# Side-chain substitutions in a minibinder against an ArsR family regulator

A surface that mixes arginines and polar amides with a few nonpolar side chains poses a double problem: a binder must cover the nonpolar groups while compensating the polar ones for the water they lose. Here that surface belongs to a DNA-binding transcriptional ArsR family regulator from Nonomuraea, and the binder is a three-helix protein of 81 residues.

Target: MNTPANRPSTWTFLTHHARVLIAVARDPKARVRDLADRIGITQRGVQKILADLYQAGYLTPERVGRRNHYSLNLEGHFRYRTEAGLPVRLLIDIFVDRDTRSYRG

Starting binder: DDDEEELVALANRRARRFHRRFPEYELEDLEEQHFILAFAVANEVREEGGSSRRARRRAIRRARRDFDRFERRFERLEREQ

Structure prediction before any mutation:
Amino acid sequence: MNTPANRPSTWTFLTHHARVLIAVARDPKARVRDLADRIGITQRGVQKILADLYQAGYLTPERVGRRNHYSLNLEGHFRYRTEAGLPVRLLIDIFVDRDTRSYRG
Amino acid sequence: DDDEEELVALANRRARRFHRRFPEYELEDLEEQHFILAFAVANEVREEGGSSRRARRRAIRRARRDFDRFERRFERLEREQ
């Protein structure tokens, strides 16, 4: 029937941490189940990634009205030594549609 | 992973308790926020090493502290209206 053949073979350019950060930047109200479905990992996996991002200071849960909302710290730097001088905003700028933000202006 | 299960159970209990006080929030939203804090504590304790009884007590203490801080922040926002 359907197969898992559409998975990448051995590697991809982004970690799941990057994918979660990008997805939250697009939709700060996204629920764990929505993130898990979009990325194709378990809900427990998403929860652990969110905790890693929170612990490292890249996101903070907060309230907006009656819903949860993630506040992002995009001025935090990449963690590995080869890119540590750069803010993670650069990652978000590559993948998050600037035209959406421009239309608001 | 017994430490994770205990922290998740604590997070569930705290989320349900907070929801009874503030039913206008959705329980799922409260659970997600408490789970993030619980897993962050689990990560911290794991990174420090030690799978002893002392490490477990430390994890529970930190989780309660973080849940209290999180919940008080929301309580203040409600009162400021």
């Amino acid at each position: 029937m359907n197969t898992p053949a559409n998975r990448p073979s051995t590697w991809t350019f982004l970690t799941h941490h990057a994918r979660v950060l990008i997805a939250v930047a697009r939709d700060p109200k996204a629920r764990v189940r929505d993130l898990a479905d979009r990325i194709g990992i378990t809900q427990r996996g998403v929860q652990k990634i969110l905790a890693d991002l929170y612990q490292a200071g890249y996101l903070t849960p907060e309230r907006v009205g009656r819903r949860n909302h993630y506040s992002l710290n995009l001025e935090g730097h990449f963690r590995y030594r080869t890119e540590a001088g750069l803010p993670v905003r650069l990652l978000i700028d590559i993948f998050v549609d600037r035209d959406t933000r421009s239309y608001r202006g | 992973d017994d430490d994770e299960e205990e922290l998740v159970a604590l997070a569930n209990r705290r989320a349900r308790r907070f929801h009874r006080r503030f039913p206008e929030y959705e329980l799922e939203d409260l659970e997600e926020q408490h789970f993030i804090l619980a897993f962050a504590v689990a990560n911290e304790v794991r990174e420090e090493g030690g799978s002893s009884r002392r490490a477990r007590r430390r994890a529970i203490r930190r989780a309660r502290r973080d849940f209290d801080r999180f919940e008080r922040r929301f309580e203040r926002l409600e009162r400021e209206q």

The binder's second helix runs from the target's Arg31, Arg33 and Arg67, across Leu50 and Tyr54, to Asp52 and Gln55. Each round alters the template, meaning the best design so far. All structures and changes in binding described here come from computation, and none has been measured.

## Round 1: E44D

E44D, late in helix 2, leaves predicted binding about the same. The binder's Glu44 rests against the target's Gln55, whereas the shorter aspartate hydrogen-bonds to it. One contact appears to substitute for the other, and the template keeps glutamate.

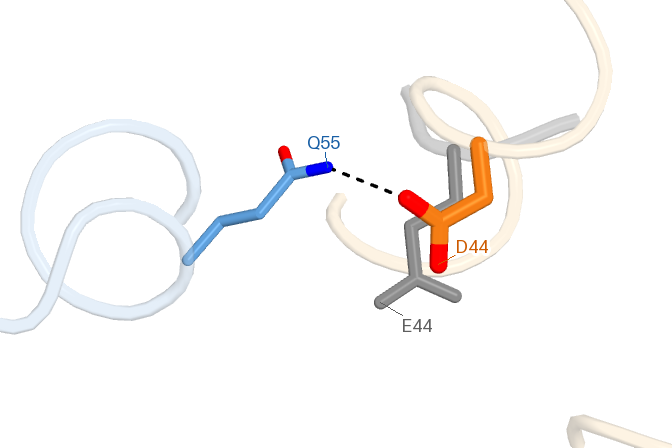
E44D beside the target's Gln55, with the old side chain in gray, the new one in orange and the target residue in blue. In every panel, a dashed line is a polar contact in that particular model; only those that persist from model to model count as bonds in the text.

## Round 2: F35I

F35I, midway along helix 2, comes out ahead in the prediction and enters the template. Both side chains lie against the target's Gln47. The binder's Ile36 now also reaches the target's Ala51, while binder residues Glu24 and Tyr25 leave the target's Arg66. A smaller side chain may let the helix settle more favorably.

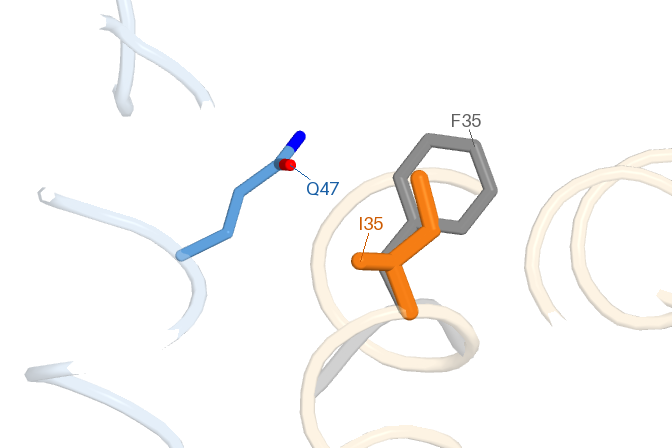
F35I with the target's Gln47.

## Round 3: L77A

Trimming helix 3 with L77A makes no clear difference to the prediction and is not retained. Leucine and alanine both only graze the target's Arg63, suggesting a peripheral position, although the binder's Ile36 loses its contact with the target's Ala51.

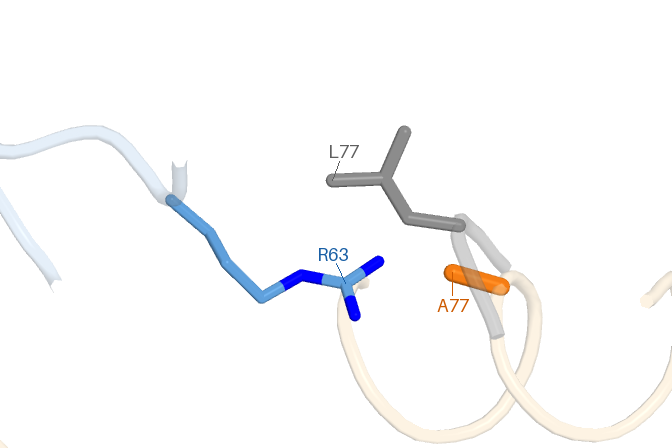
L77A near the target's Arg63.

## Round 4: E28D

E28D, at the start of helix 2, is predicted to destabilize the complex, so glutamate stays. The binder's Glu28 lies along the target's Arg31 and forms salt bridges with it and Arg33. Aspartate has the same charge but is a methylene shorter, and makes neither bridge. The binder's Glu32 also loses its packing against that Arg31. Insufficient reach is a plausible cause in this template.

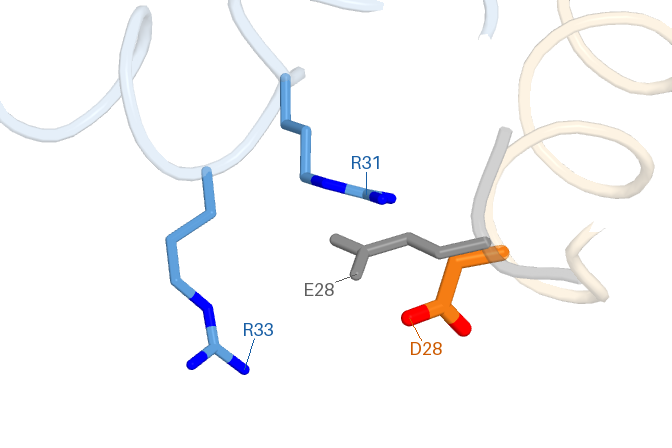
E28D with the target's Arg31 and Arg33.

## Round 5: F39L

With F39L in helix 2, the design is about level with the template in the prediction and is set aside. The binder's Phe39 spans the target's Arg44, Gln47 and Lys48, while leucine covers only the latter two. The binder's Glu4 also loses its salt bridge to the target's Arg44, apparently at little cost.

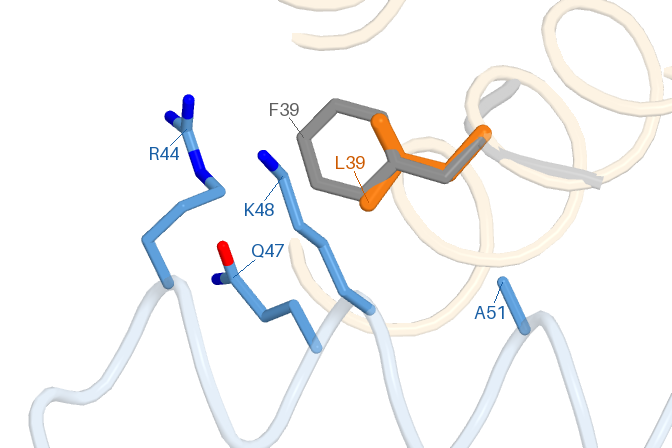
F39L among the target's Arg44, Gln47, Lys48 and Ala51.

## Round 6: I36V and N43Y

Together, I36V and N43Y in helix 2 come out far behind in the prediction and are discarded. The binder's Ile36 touches the target's Leu50, Ala51, Tyr54 and Tyr70, but valine reaches neither tyrosine. The binder's Asn43 hydrogen-bonds to the target's Asp52 and Gln55, whereas tyrosine merely leans on Asp52. The bond from the binder's Glu47 to Gln55 also disappears. Thinner nonpolar packing and lost hydrogen bonds could both contribute, and their effects cannot be separated.

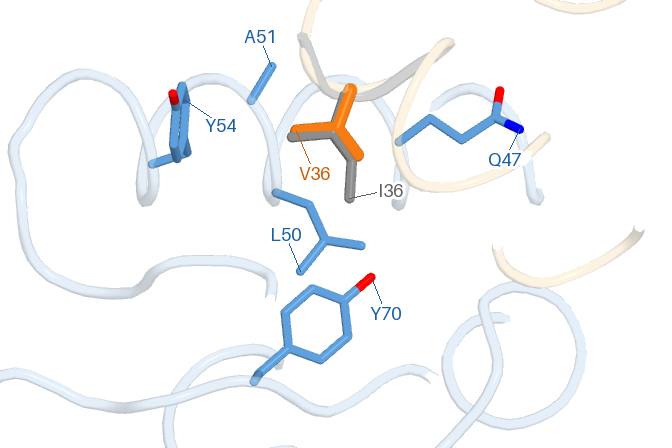
I36V among the target's Gln47, Leu50, Ala51, Tyr54 and Tyr70.

## Round 7: E32D

E32D in helix 2 is predicted to stabilize the complex and is carried forward. Glutamate contacts the target's Arg31 and Val32 and hydrogen-bonds to the Val32 backbone. Aspartate stays against Val32 but bonds to the target's Gln47, a partner that may better suit a short carboxylate. Elsewhere, the binder's Val8 meets the target's Arg44, and the binder's Ile36 leaves the target's Tyr54.

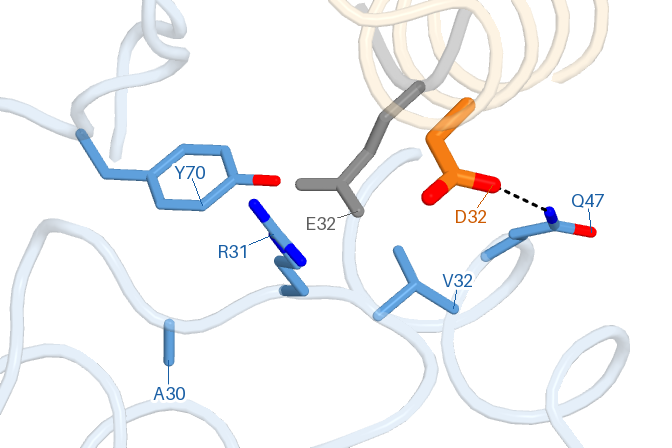
E32D with the target's Ala30, Arg31, Val32, Gln47 and Tyr70.

## Round 8: I36Q and E44R

The helix 2 pair I36Q and E44R is predicted to destabilize the complex greatly and is dropped. Isoleucine offers hydrocarbon to the target's Leu50 and Ala51, while glutamine brings an amide that hydrogen-bonds to the target's Gln47, Tyr54 and Tyr70. The binder's Leu37 and Ala40 come away from Tyr54, and its new Arg44 scarcely reaches the target's Gln55. The added bonds may not repay the burial of a polar group, though adding positive charge near a basic target could also hurt.

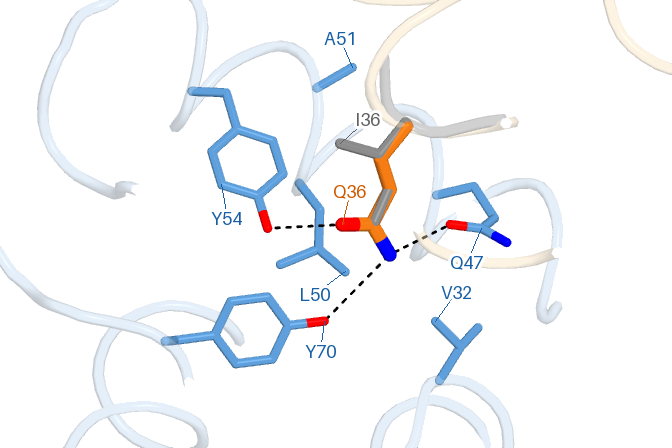
I36Q among the target's Val32, Gln47, Leu50, Ala51, Tyr54 and Tyr70.

## Round 9: I35T

The prediction is essentially unchanged by I35T in helix 2, and isoleucine remains. Threonine, also branched at its beta carbon, keeps the contact with the target's Gln47. Compact shape may therefore matter more here than a wholly nonpolar side chain.

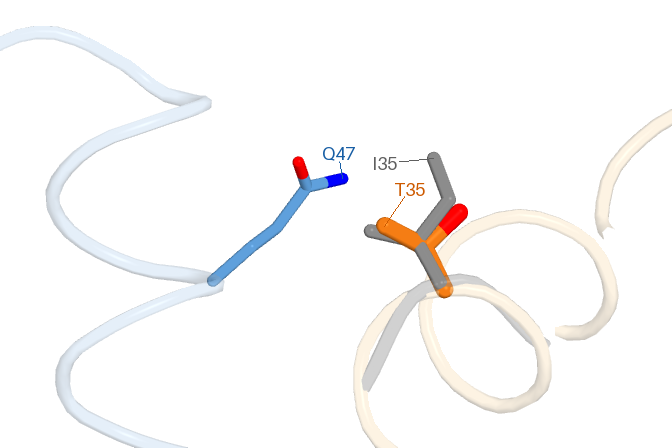
I35T beside the target's Gln47.

## Round 10: N43F

N43F in helix 2 comes out neither ahead nor behind in the prediction and is not adopted. Asparagine's hydrogen bond to the target's Asp52 gives way to a ring lying across the target's Lys48, Ala51 and Asp52. Broader packing seems to offset the lost bond, so an aromatic residue can be accommodated here.

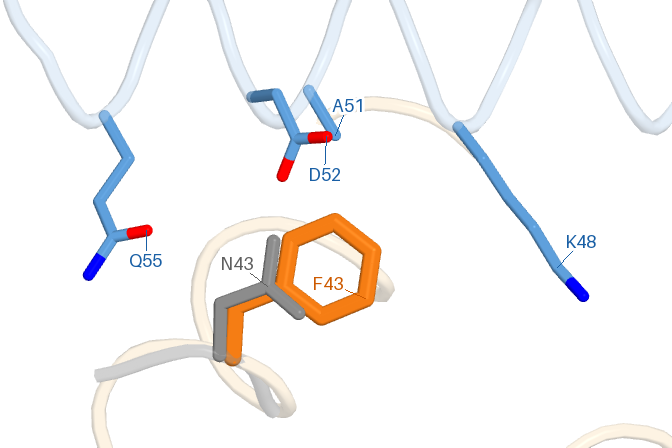
N43F with the target's Lys48, Ala51, Asp52 and Gln55.

## Round 11: E28R and L30I

Combining E28R and L30I early in helix 2 has little predicted effect, and the template stands. Arginine forfeits the salt bridge to the target's Arg33, and isoleucine loses leucine's marginal contact with the target's Arg63. The binder's Glu26 takes up the bridge to Arg33, which may explain why charge reversal is tolerated here although E28D was unfavorable in an earlier template.

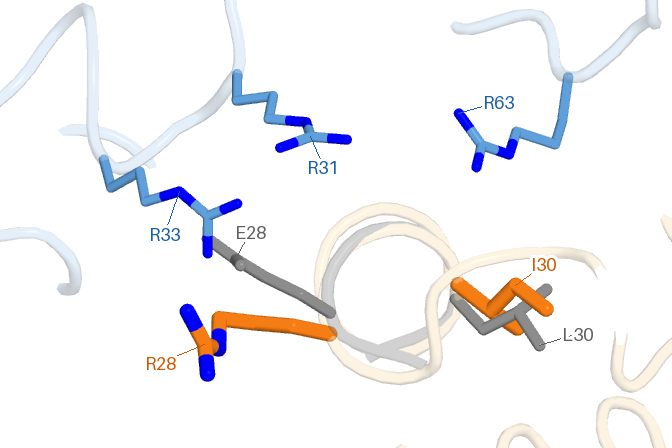
E28R and L30I with the target's Arg31, Arg33 and Arg63.

## Round 12: E47V

E47V, at the far end of helix 2, roughly matches the template in the prediction and is not kept. Glutamate hydrogen-bonds to the target's Gln55, whereas valine finds no lasting partner. A bond at the rim, where water can compete, is probably worth little.

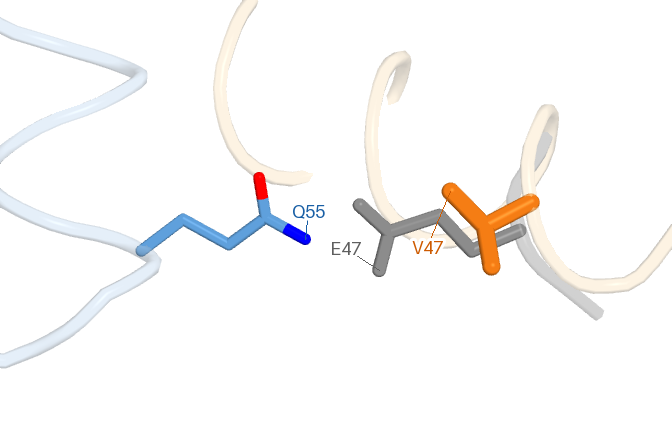
E47V near the target's Gln55.

## Round 13: Y25P and D29G

Y25P in the loop before helix 2 and D29G within that helix put the design behind in the prediction, and neither is retained. Proline abandons tyrosine's contact with the target's Arg66. Glycine preserves a backbone hydrogen bond to the target's Asn68, but loses aspartate's packing there and its salt bridge to the target's Arg67. These losses may be responsible, as may the unusual backbone preferences of either new residue.

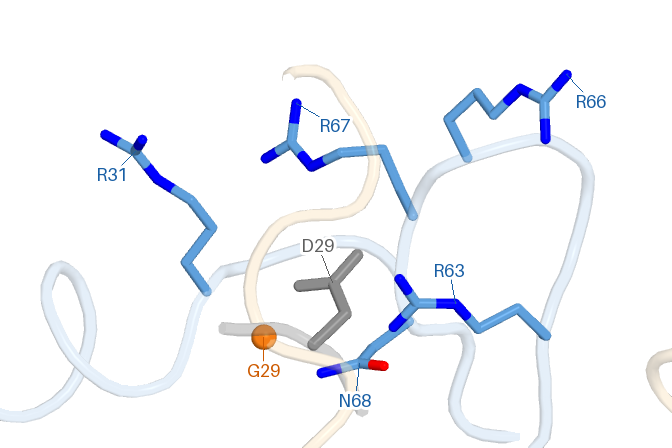
D29G with the target's Arg31, Arg63, Arg66, Arg67 and Asn68.

## Round 14: I35F

I35F, which restores the starting residue in helix 2, is predicted to destabilize the complex, so isoleucine stays. Either residue contacts the target's Gln47. With the ring present, the binder's Ile36 gains the target's Tyr70, while the binder's Glu4 loses its bridge to the target's Arg44. The local contacts explain little, but the preference agrees with round 2.

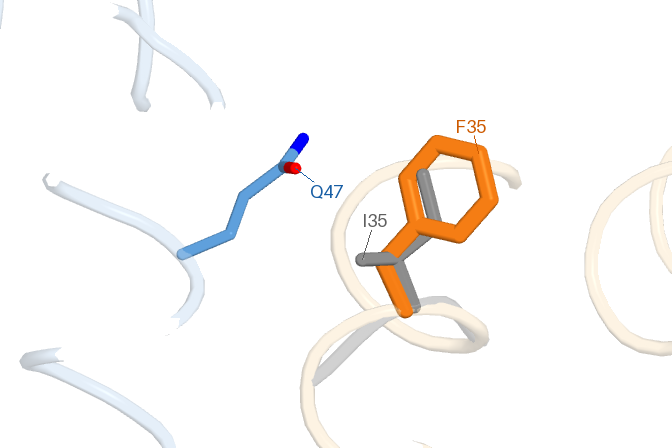
I35F against the target's Gln47.

## Round 15: L30Y and I36V

Predicted binding holds about steady with L30Y and I36V in helix 2, and the template is unchanged. Tyrosine reaches the target's Val64, where leucine only skirted Arg63. Valine keeps the target's Leu50 and exchanges Ala51 for Tyr54 and Pro61. Valine is thus tolerable in this setting, unlike the combination in round 6, though the new tyrosine could be masking a cost.

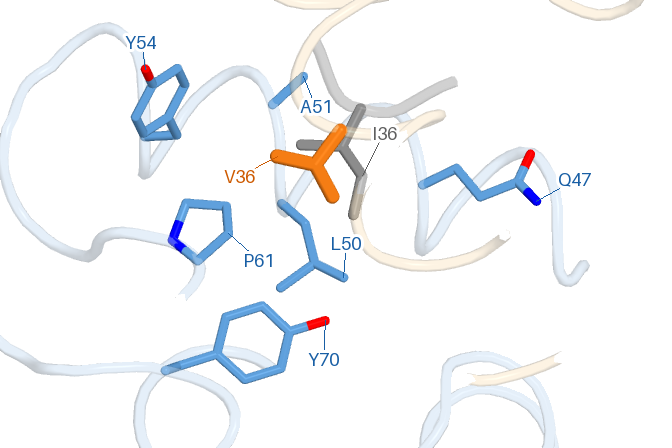
I36V with the target's Gln47, Leu50, Ala51, Tyr54, Pro61 and Tyr70.

## Round 16: Y25F and Q33L

Y25F in the loop and Q33L in helix 2 come out ahead in the prediction, and both join the template. Phenylalanine keeps tyrosine's contact with the target's Arg66 and adds Arg63. Leucine sits against the target's Pro61 and Asn68, which glutamine only brushed. The binder's Glu26 and Glu78 gain salt bridges to the target's Arg67 and Arg63, respectively. Removing polar groups may allow a closer fit along the target's strands, but neither substitution can be credited alone.

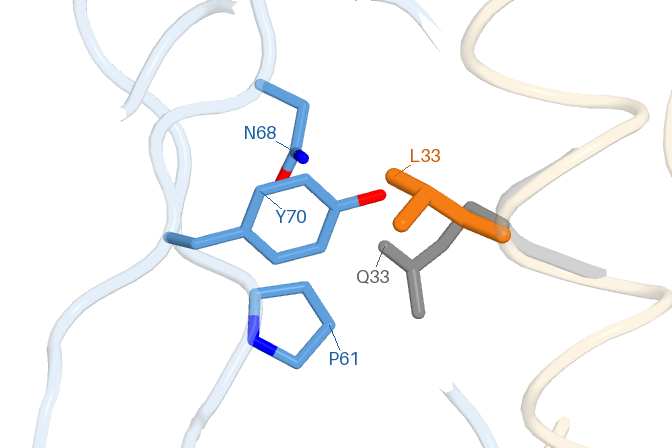
Q33L beside the target's Pro61, Asn68 and Tyr70.

## Round 17: E24G and F39L

Pairing E24G in the loop with F39L in helix 2 yields no appreciable predicted change, and neither is adopted. Binder position 24 hardly engages the target's Arg66 with or without a side chain. Leucine again holds the target's Gln47 and Lys48 while releasing Arg44, consistent with round 5.

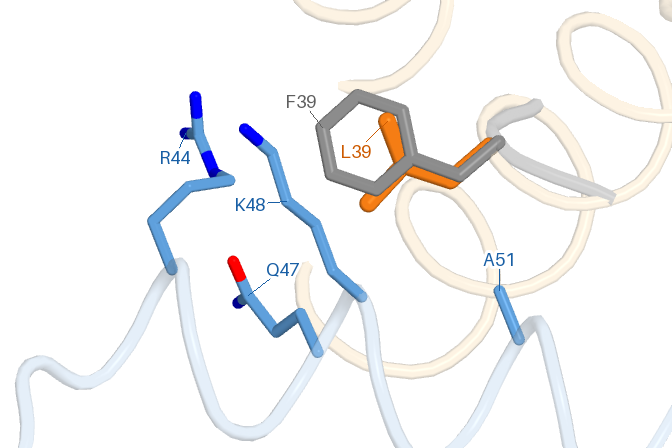
F39L with the target's Arg44, Gln47, Lys48 and Ala51.

## Round 18: F39L and F74N

F39L with the helix 3 substitution F74N is on a par with the template in the prediction and does not replace it. Leucine once more gives up the target's Arg44. The binder's Phe74 lies against the target's Arg63 and bonds to it through the backbone, while asparagine instead hydrogen-bonds to the target's backbone at Glu62 and Val64. These polar contacts may compensate for losing the ring.

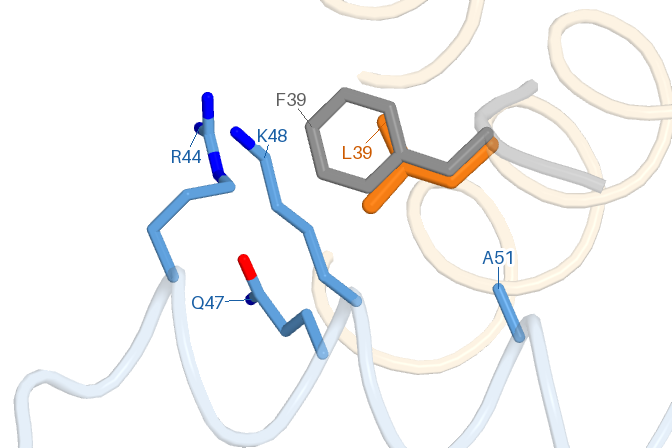
F39L facing the target's Arg44, Gln47, Lys48 and Ala51.

## Round 19: D29E and L33V

D29E and L33V in helix 2 are predicted neither to stabilize nor to destabilize the complex noticeably, and are not carried forward. Glutamate reproduces aspartate's salt bridge to the target's Arg67 and its hydrogen bond to the Asn68 backbone. Valine, like leucine, meets the target's Pro61 and Asn68. Preserving the chemistry appears sufficient despite the changes in length.

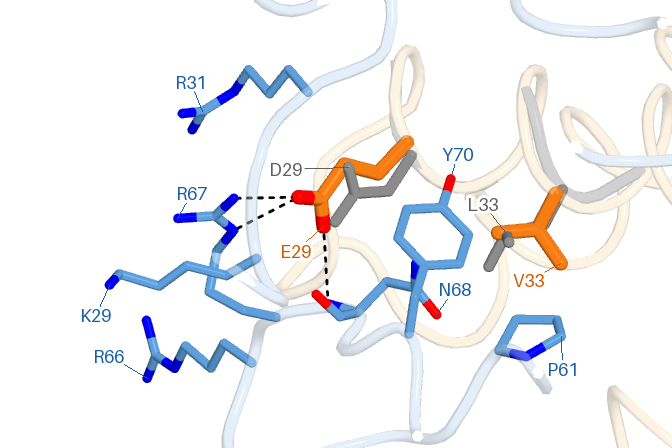
D29E and L33V with the target's Lys29, Arg31, Pro61, Arg66, Arg67, Asn68 and Tyr70.

## The design with Y25F, E32D, Q33L and F35I

The best design overall is the template from round 16, which comes out far ahead of the starting binder in the prediction. Its interface is modelled with confidence.

Final binder: DDDEEELVALANRRARRFHRRFPEFELEDLEDLHIILAFAVANEVREEGGSSRRARRRAIRRARRDFDRFERRFERLEREQ

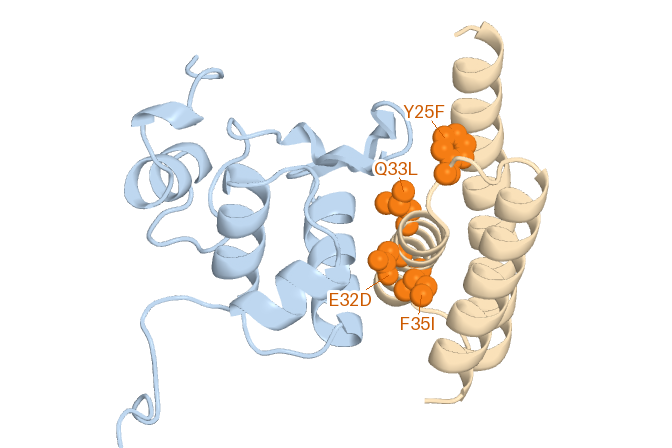
The whole final complex, with the target in pale blue, the binder in pale orange and the side chains that differ from the start as orange spheres.

The predictions favor an interface carried by helix 2, with a nonpolar center and acidic flanks. At the center, the binder's Ile36 covers the target's Leu50 and Ala51, and the binder's Leu37 and Ala40 meet the target's Tyr54. Beside the target's Gln47, they favor compact binder residues: aspartate over glutamate at 32, and isoleucine over phenylalanine at 35, where threonine also serves. These are the clearest preferences because single substitutions isolate them.

Toward the target's strands, the predictions favor binder Phe25 together with an aliphatic residue at 33. An acid at binder position 29 pairs with the target's Arg67, while the binder's Glu4, Glu26, Glu28 and Glu78 engage the surrounding basic side chains. Binder position 39 accepts phenylalanine or leucine, and positions 24, 30, 43, 44, 47, 74 and 77 each tolerate at least one alternative.

The predictions argue against shortening the binder's Glu28 or returning phenylalanine to position 35. They also disfavor Y25P with D29G and, most strongly, I36V with N43Y and I36Q with E44R. Although those pairs leave individual blame unresolved, keeping isoleucine at position 36 against the target's nonpolar patch is the choice the predictions best support.